User: A leucine on one helix of my target meets both the framework and the loops of a nanobody. The target is a HigA2-like helix-turn-helix domain-containing protein from a Thiotrichaceae bacterium.

Target: MTTHQTKSSGNVFADLGIEDSANFKIRAELMMAIDQWVHSSRLKQKDAAEILGIKQSRVSDLVNGKIDKFTVDFLINLLALTEQKVELKIKAA

Starting nanobody: EVQLVESGGGLVQTGDSLRLSCAASGSDVSDYMMAWFRQAPGKQRELVARVLSSGGTEYADFAKVRFTISRDTAKQTVYLQMSSLRPEDTAVYYCAVVTDSQIYWGQGTQVTVSS

This is the structural model for those sequences.
């Protein structure tokens, strides 16, 4: 696939912390998927905590959008415990 | 830190039974959820079964009838008893321990089911 903008073509925007920004966006999307799972399953936070194997306070952090308390790795693993699959799509800048 | 070592995998025939073991060391895991996952070639890792921190068990739909998860707290070990194995059960089976901050994984044990 031909990329539209690449780092090597004089693209100075690639270094503006895009990796941290992408990390936050991915965490937000993963947290939203888990939050939707809690609501669609009609689970109380206590019951969701038991299924995920974490404390209820961590479920509260998740549903309240406290992104800084979670890593991408942890969220991907939690999502696997909800029996959901993750597909990664990488697009040219 | 928790270390997990799976064992019991191997090459078996369709219809056979096999028991996987996962021994935990480094920390007491009695109060954590433990789970078995599997990953077939070209597929994403998928949940097979879990033993909840409360002691209850839950299974993926494909595992409900043929597989049994159990925990021996004294040995810090979780088991997966697999019966009526089929070629589609061929995968690397991974043990996991879930904590509030991360999930610890074993290195996996290969199960291969031939026709």
């Amino acid at each position: 696939m031909t990329t539209h903008q690449t780092k090597s073509s004089g693209n100075v925007f690639a270094d503006l912390g895009i990796e941290d920004s992408a990390n936050f966006k991915i965490r937000a999307e993963l947290m939203m998927a888990i939050d939707q799972w809690v609501h669609s399953s009609r689970l109380k936070q206590k019951d969701a905590a038991e299924i995920l194997g974490i404390k209820q306070s961590r479920v509260s952090d998740l549903v309240n959008g406290k992104i800084d308390k979670f890593t991408v790795d942890f969220l991907i693993n939690l999502l696997a415990l909800t029996e959901q699959k993750v597909e990664l799509k990488i697009k040219a800048a | 830190e928790v270390q997990l070592v799976e064992s019991g995998g191997g090459l078996v025939q369709t219809g056979d039974s096999l028991r996987l073991s996962c021994a935990a060391s480094g920390s007491d895991v009695s109060d954590y959820m433990m789970a078995w996952f599997r990953q077939a070639p070209g597929k994403q890792r998928e949940l097979v079964a879990r033993v909840l921190s409360s002691g209850g068990t839950e299974y993926a739909d494909f595992a409900k009838v043929r597989f049994t998860i159990s925990r021996d707290t004294a040995k810090q070990t979780v088991y997966l008893q697999m019966s009526s194995l089929r070629p589609e059960d061929t995968a690397v089976y991974y043990c996991a321990v879930v904590t509030d901050s991360q999930i610890y994984w074993g290195q996996g044990t290969q199960v291969t089911v031939s026709s």

What surrounds that leucine?

Expert: It is target Leu81, numbering each chain sequentially rather than by an antibody scheme. The site also includes hydrophobic Ile51, Phe74 and Leu78, acidic Glu50 and Glu83, and basic Lys55 and Arg58. Every structure and binding outcome here comes from computation, not measurement.

User: What do Glu58Asp and Ser101Glu do to the nanobody?

Expert: Glu58 grazes target Ile51, and Ser101, in CDR3, grazes target Arg58 and Phe74. Predicted affinity rises, making this variant the baseline. Asp58 has no steady contact, while Glu101 forms a salt bridge with target Arg58, a plausible but unisolated source of the gain.

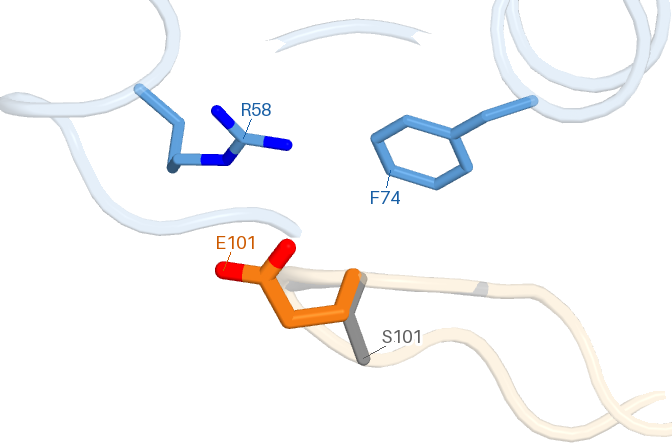
Ser101Glu, with the old side chain gray, the new one orange, and target Arg58 and Phe74 blue. Throughout, dashed lines are the polar contacts of just the one model drawn; some don't hold up in repeat predictions, and the text doesn't count them.

User: What about adding Val98Ile and Ile103Phe in CDR3?

Expert: Val98 rests on target Gly53 and Leu81, and Ile103 on target Phe74 and Asn77. The variant ranks better, and both edits join the baseline. Ile98 keeps the same partners, while Phe103 also reaches target Leu78 and Leu81. Fuller coverage of this hydrophobic patch may outweigh the framework's lost packing against target Ala80 and Glu83.

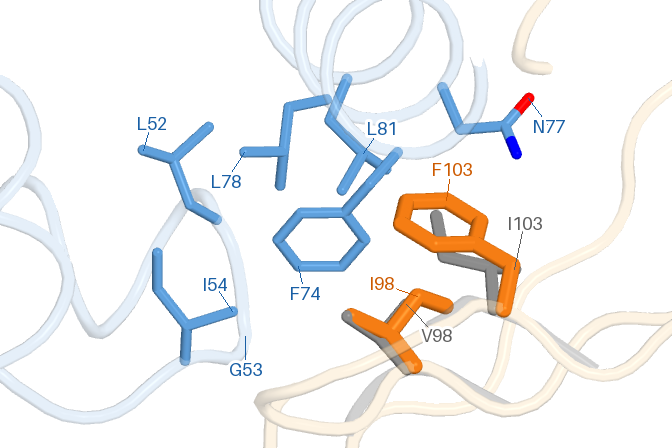
Ile103Phe and Val98Ile beside target Gly53, Phe74, Asn77, Leu78 and Leu81.

User: And Arg50Glu with Ser53Thr in CDR2?

Expert: Arg50 hydrogen-bonds to the target backbone at Ile51 and Leu81, and Ser53 brushes target Glu50. Predicted binding is far weaker. The new glutamate hardly reaches arginine's partners, and Thr53 makes no lasting contact. A carboxylate cannot donate hydrogen bonds to backbone carbonyls, which probably contributes.

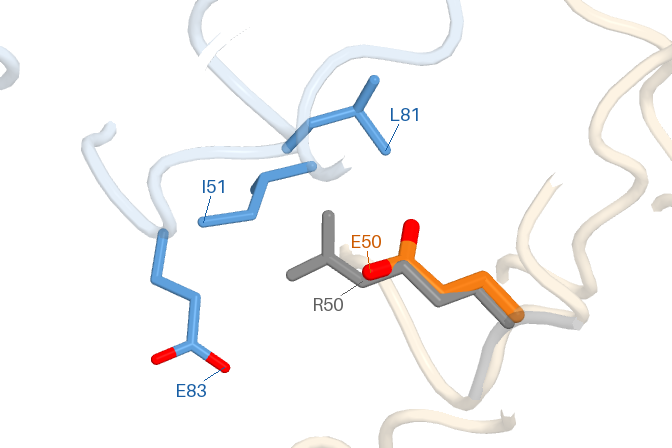
Arg50Glu near target Ile51, Leu81 and Glu83.

User: How do Met33Tyr and Phe103Ser fare?

Expert: Met33, in CDR1, lies against target Ile51, Gly53 and Leu81, while Phe103 covers the hydrophobic patch. Predicted affinity falls sharply, and no reliable pose emerges. Tyrosine may crowd its spot, and serine may leave the patch bare.

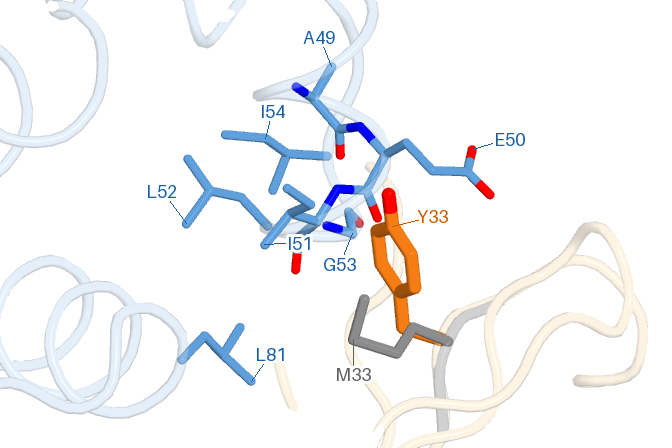
Met33Tyr laid onto the baseline pose, near target Ile51, Gly53 and Leu81.

User: Suppose the edits are Met33Leu, Glu101Asp and Phe103Trp.

Expert: Met33 and Phe103 share target Leu81, and Glu101 pairs with target Arg58. This variant ranks far worse and cannot be placed with confidence. Each edit preserves chemical class, so side-chain length or shape may matter at one or more of these positions.

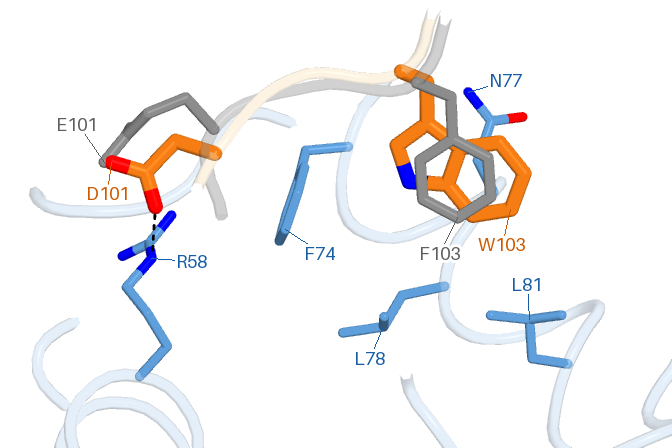
Phe103Trp and Glu101Asp with target Arg58, Phe74, Asn77, Leu78 and Leu81.

User: What happens with Ser54Pro and Thr99Arg?

Expert: Ser54, in CDR2, hydrogen-bonds to target Glu50, and Thr99, in CDR3, skims target Gly53, Ile54 and Phe74. The pair is expected to reduce affinity greatly. Pro54 loses the hydrogen bond, and Arg99 finds no steady partner. Despite some new packing elsewhere, binder Asp100 loses its hold on target Lys55, suggesting that CDR3 shifts.

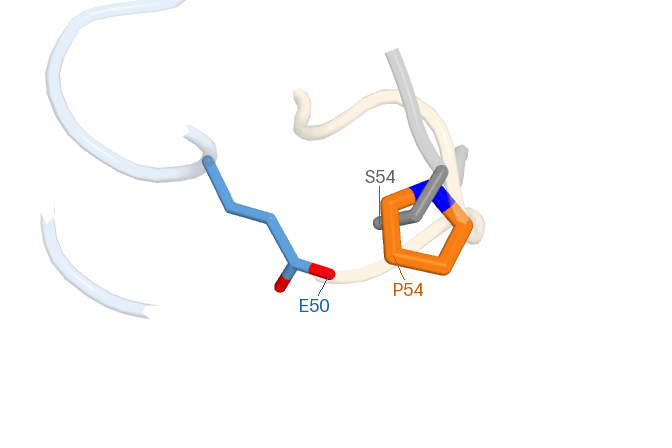
Ser54Pro next to target Glu50.

User: And Arg50Val, Asp100Asn and Gln102Glu?

Expert: Arg50 bonds to the target backbone, and Gln102 grazes target Phe74. Asp100 packs against and hydrogen-bonds with target Lys55 and Arg58, and forms a salt bridge with the lysine. The variant is predicted to bind far worse, with its pose uncertain. Losing arginine's donors or aspartate's charge could each contribute.

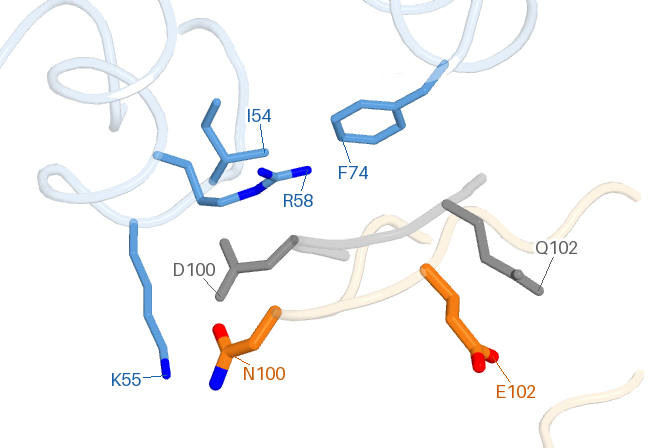
Asp100Asn and Gln102Glu overlaid on the baseline pose, with target Lys55, Arg58 and Phe74.

User: What of Arg50Gly, Ile98Pro and Asp100Gly?

Expert: Arg50 and Ile98 both meet target Leu81, while Asp100 engages target Lys55 and Arg58. Predicted affinity falls steeply, leaving no dependable pose. The glycines remove polar side chains and proline may distort CDR3, but their effects cannot be separated.

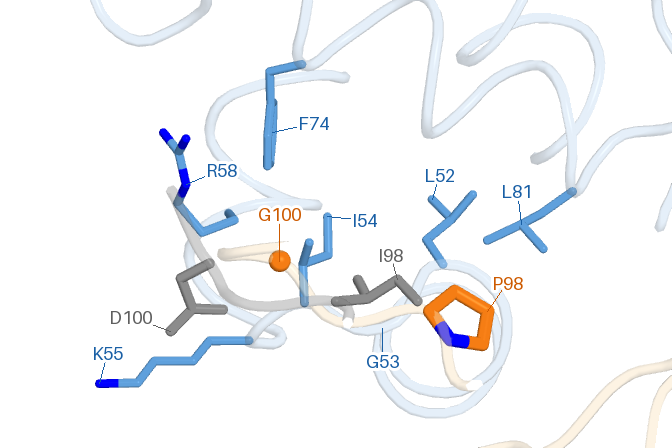
Asp100Gly and Ile98Pro near target Gly53, Lys55, Arg58 and Leu81.

User: How about Arg50Trp with Phe103Gln?

Expert: Arg50 bonds to the backbone of target Leu81, a residue that Phe103 also leans on. The variant ranks far worse, and its placement is unresolved. Tryptophan probably cannot reproduce arginine's bonds, and polar glutamine seems a poor match for the hydrophobic patch.

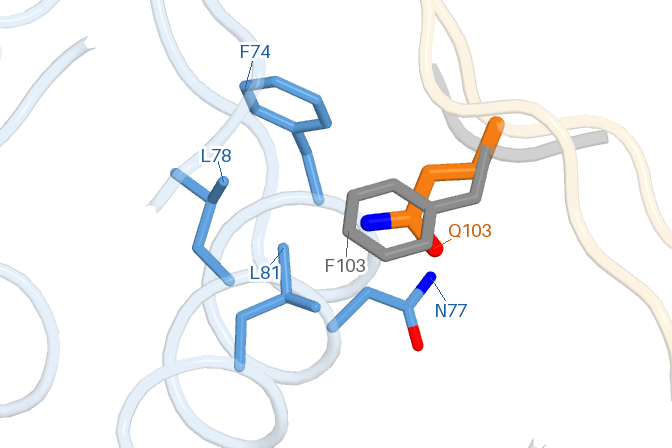
Phe103Gln laid onto the baseline pose, facing target Phe74, Asn77, Leu78 and Leu81.

User: What follows from Met33Asp, Leu52Phe and Asp100Asn?

Expert: Met33 sits against target Ile51, Gly53 and Leu81, binder Leu52 against target Glu50, and Asp100 against target Lys55 and Arg58. Predicted binding is much weaker. Asp33 and Phe52 make only glancing contact, and Asn100 keeps its hydrogen bonds but loses the salt bridge. Binder Arg50 and Ser54 also lose their bonds to target Leu81 and Glu50, respectively. Placing a charge at the largely nonpolar position 33 may unsettle its neighbours.

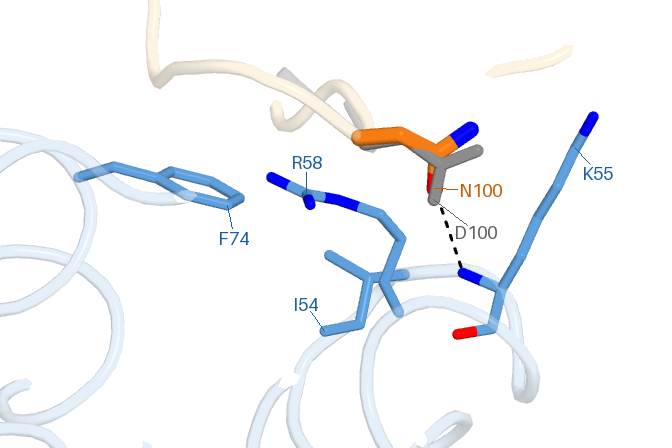
Asp100Asn beside target Ile54, Lys55, Arg58 and Phe74.

User: And Met33Leu, Leu52Phe and Gln102Ala together?

Expert: Met33 and binder Leu52 make the contacts just described, and Gln102 brushes target Phe74. Predicted affinity falls. Phe52 and Ala102 keep similar contacts, while Leu33 retains target Gly53 and Leu81 but misses Ile51. Binder Asp58 also comes near target Glu83, so lost packing or charge repulsion could be responsible.

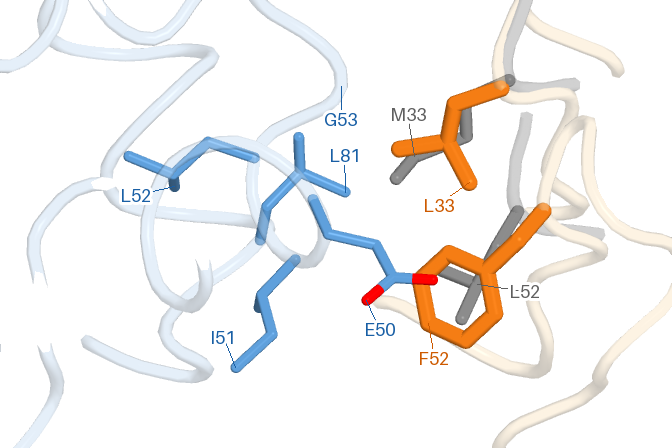
Met33Leu and Leu52Phe with target Glu50, Ile51, Gly53 and Leu81.

User: What do Arg50Lys and Ser54Leu change?

Expert: Arg50 bridges the target backbone at Ile51 and Leu81, and Ser54 bonds to target Glu50. The variant is predicted to bind worse. Lys50 keeps only the Ile51 bond, and Leu54 has no stable contact. Positive charge alone may not replace arginine's forked head, though the serine's loss confounds that reading.

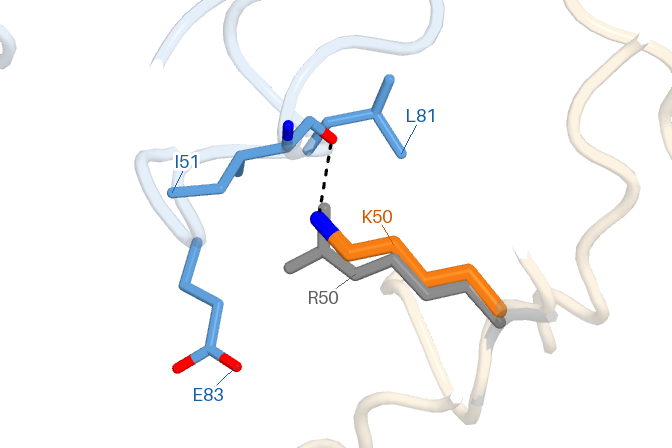
Arg50Lys near target Ile51, Leu81 and Glu83.

User: How does Ile98Arg with Thr99Glu compare?

Expert: Ile98 rests on target Gly53 and Leu81, while Thr99 only skims the target. It ranks far worse, with no trustworthy pose. Burying charges beside this mostly nonpolar surface is probably costly.

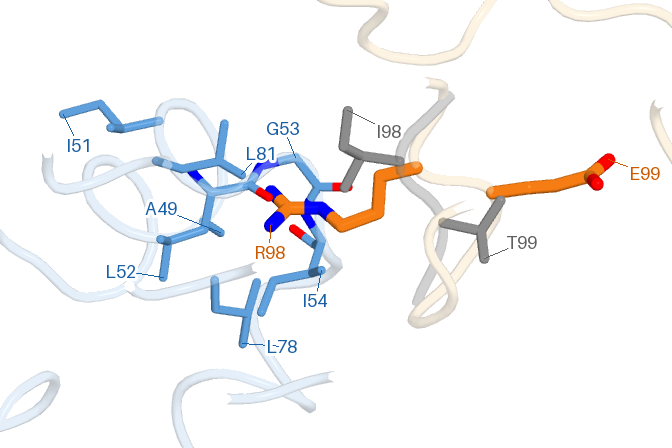
Ile98Arg and Thr99Glu overlaid on the baseline pose, near target Gly53, Ile54, Leu78 and Leu81.

User: And Thr99Val with Phe103Arg?

Expert: Thr99 grazes target Phe74, part of the patch beneath Phe103. These edits are expected to reduce affinity substantially. No clear pose is available, but arginine plausibly suits the patch less well than a nonpolar ring.

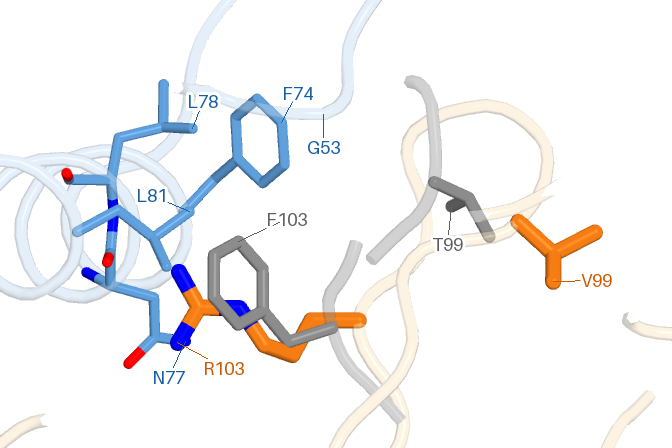
Phe103Arg and Thr99Val laid onto the baseline pose, with target Gly53, Phe74, Leu78 and Leu81.

User: What about Ser53Pro, Asp100Pro and Gln102Asn?

Expert: Ser53 and Gln102 lightly touch target Glu50 and Phe74, respectively, while Asp100 pairs with target Lys55 and bonds through its own backbone to target Arg58. Predicted binding is far weaker, and the pose is uncertain. Proline at 100 has neither a charge nor a backbone NH, which may be part of the cause.

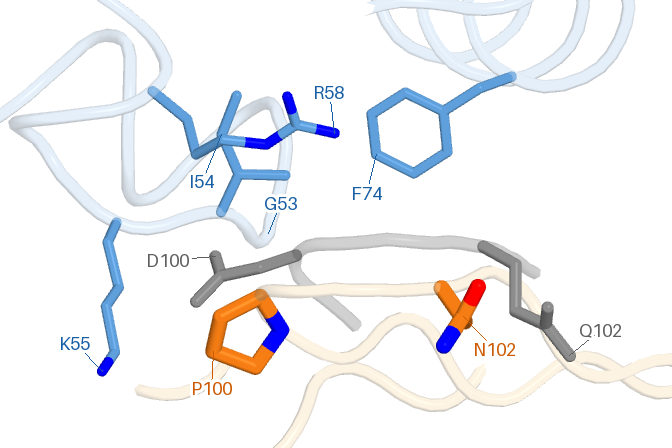
Asp100Pro and Gln102Asn beside target Lys55, Arg58 and Phe74.

User: Take Met33Tyr, Ser54Asn and Phe103Leu.

Expert: Met33 and Phe103 pack around target Leu81, and Ser54 bonds to target Glu50. Predicted affinity falls a long way, without a confident placement. Tyrosine may again be too bulky, or leucine may cover too little of the patch.

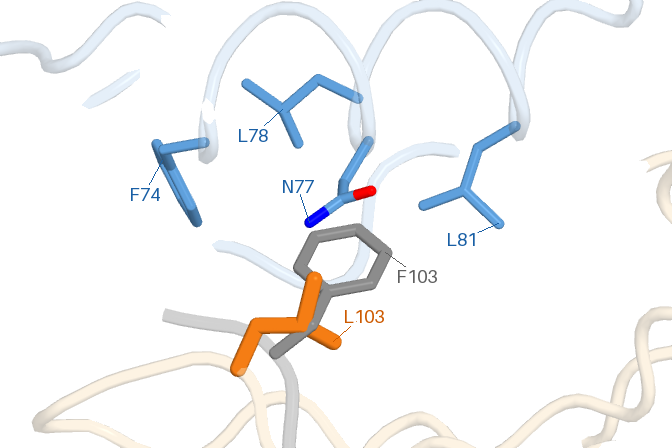
Phe103Leu overlaid on the baseline pose, against target Phe74, Asn77, Leu78 and Leu81.

User: How do Tyr32Arg, Leu52Tyr and Thr99Gly fare?

Expert: Tyr32, in CDR1, has no steady contact, binder Leu52 lies against target Glu50, and Thr99 skims target Gly53, Ile54 and Phe74. The combination is expected to enhance affinity and becomes the baseline. Tyr52 covers both target Glu50 and Ile51, while Arg32 and Gly99 touch the target only lightly. Binder Leu47 replaces Phe37 against target Leu81. Tyrosine's broader packing may help, though no variant isolates it.

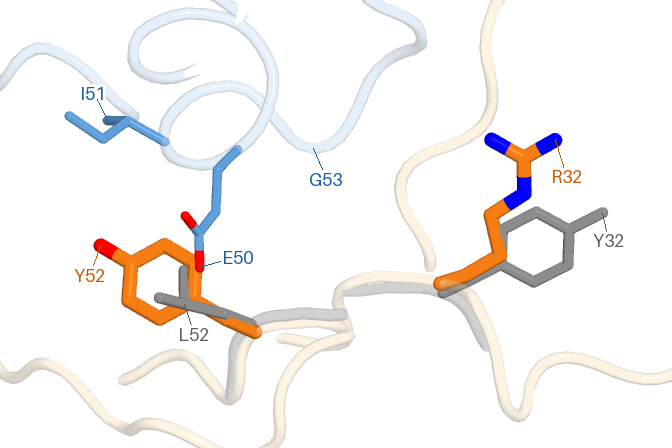
Leu52Tyr and Tyr32Arg near target Glu50, Ile51 and Gly53.

User: And Tyr52Phe with Ser54Asp?

Expert: Tyr52 rests on target Glu50 and Ile51, and Ser54 now only brushes that glutamate. The variant ranks worse. Phe52 keeps just Ile51, and Asp54 has no steady partner. The missing hydroxyl may matter, as may repulsion between Asp54 and target Glu50.

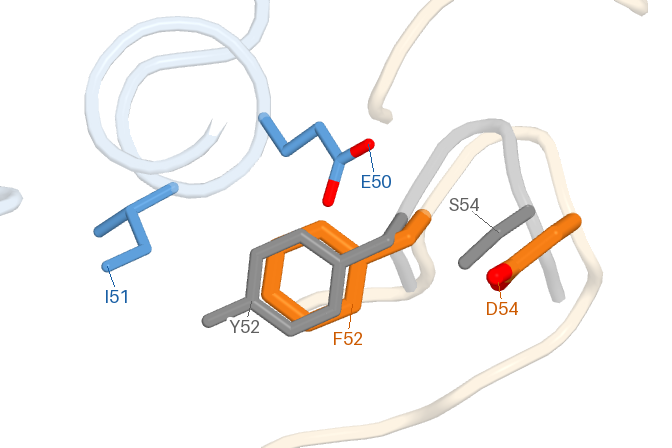
Tyr52Phe and Ser54Asp beside target Glu50 and Ile51.

User: Which design ranks best overall?

Expert: The one carrying Tyr32Arg, Leu52Tyr, Glu58Asp, Val98Ile, Thr99Gly, Ser101Glu and Ile103Phe. It is predicted to bind far better than the start, with a confidently modelled interface.

Final nanobody: EVQLVESGGGLVQTGDSLRLSCAASGSDVSDRMMAWFRQAPGKQRELVARVYSSGGTDYADFAKVRFTISRDTAKQTVYLQMSSLRPEDTAVYYCAVIGDEQFYWGQGTQVTVSS

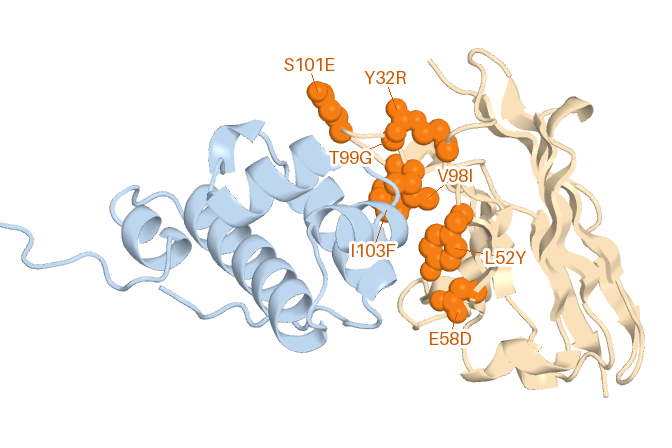
The final complex, with the target pale blue, the binder pale orange, and side chains that differ from the start as orange spheres.

User: So what does this target want from a binder?

Expert: The predictions favor nonpolar packing around target Leu81 and Gly53: flexible methionine at binder position 33, an aliphatic residue at 98, and phenylalanine at 103, which also spans target Phe74, Asn77 and Leu78. Around that core, they favor Arg50 for bonding to the target backbone, Tyr52 against target Glu50 and Ile51, and Asp100 at target Lys55 and Arg58. In the framework, Leu47 adds packing on target Leu81, and Gln44 bonds to the backbone of target Val86.

Glu101 and Asp58 are less certain: the former's salt bridge is not among the final contacts, and the latter sits near like-charged target Glu83.

Because the edits come in groups, single-position lessons remain inferences. With that caution, the predictions favor keeping Arg50, Ser54 and Asp100, and avoiding charge at 33, 98 or 99, polar residues at 103, tyrosine at 33, and proline in the contacting loops.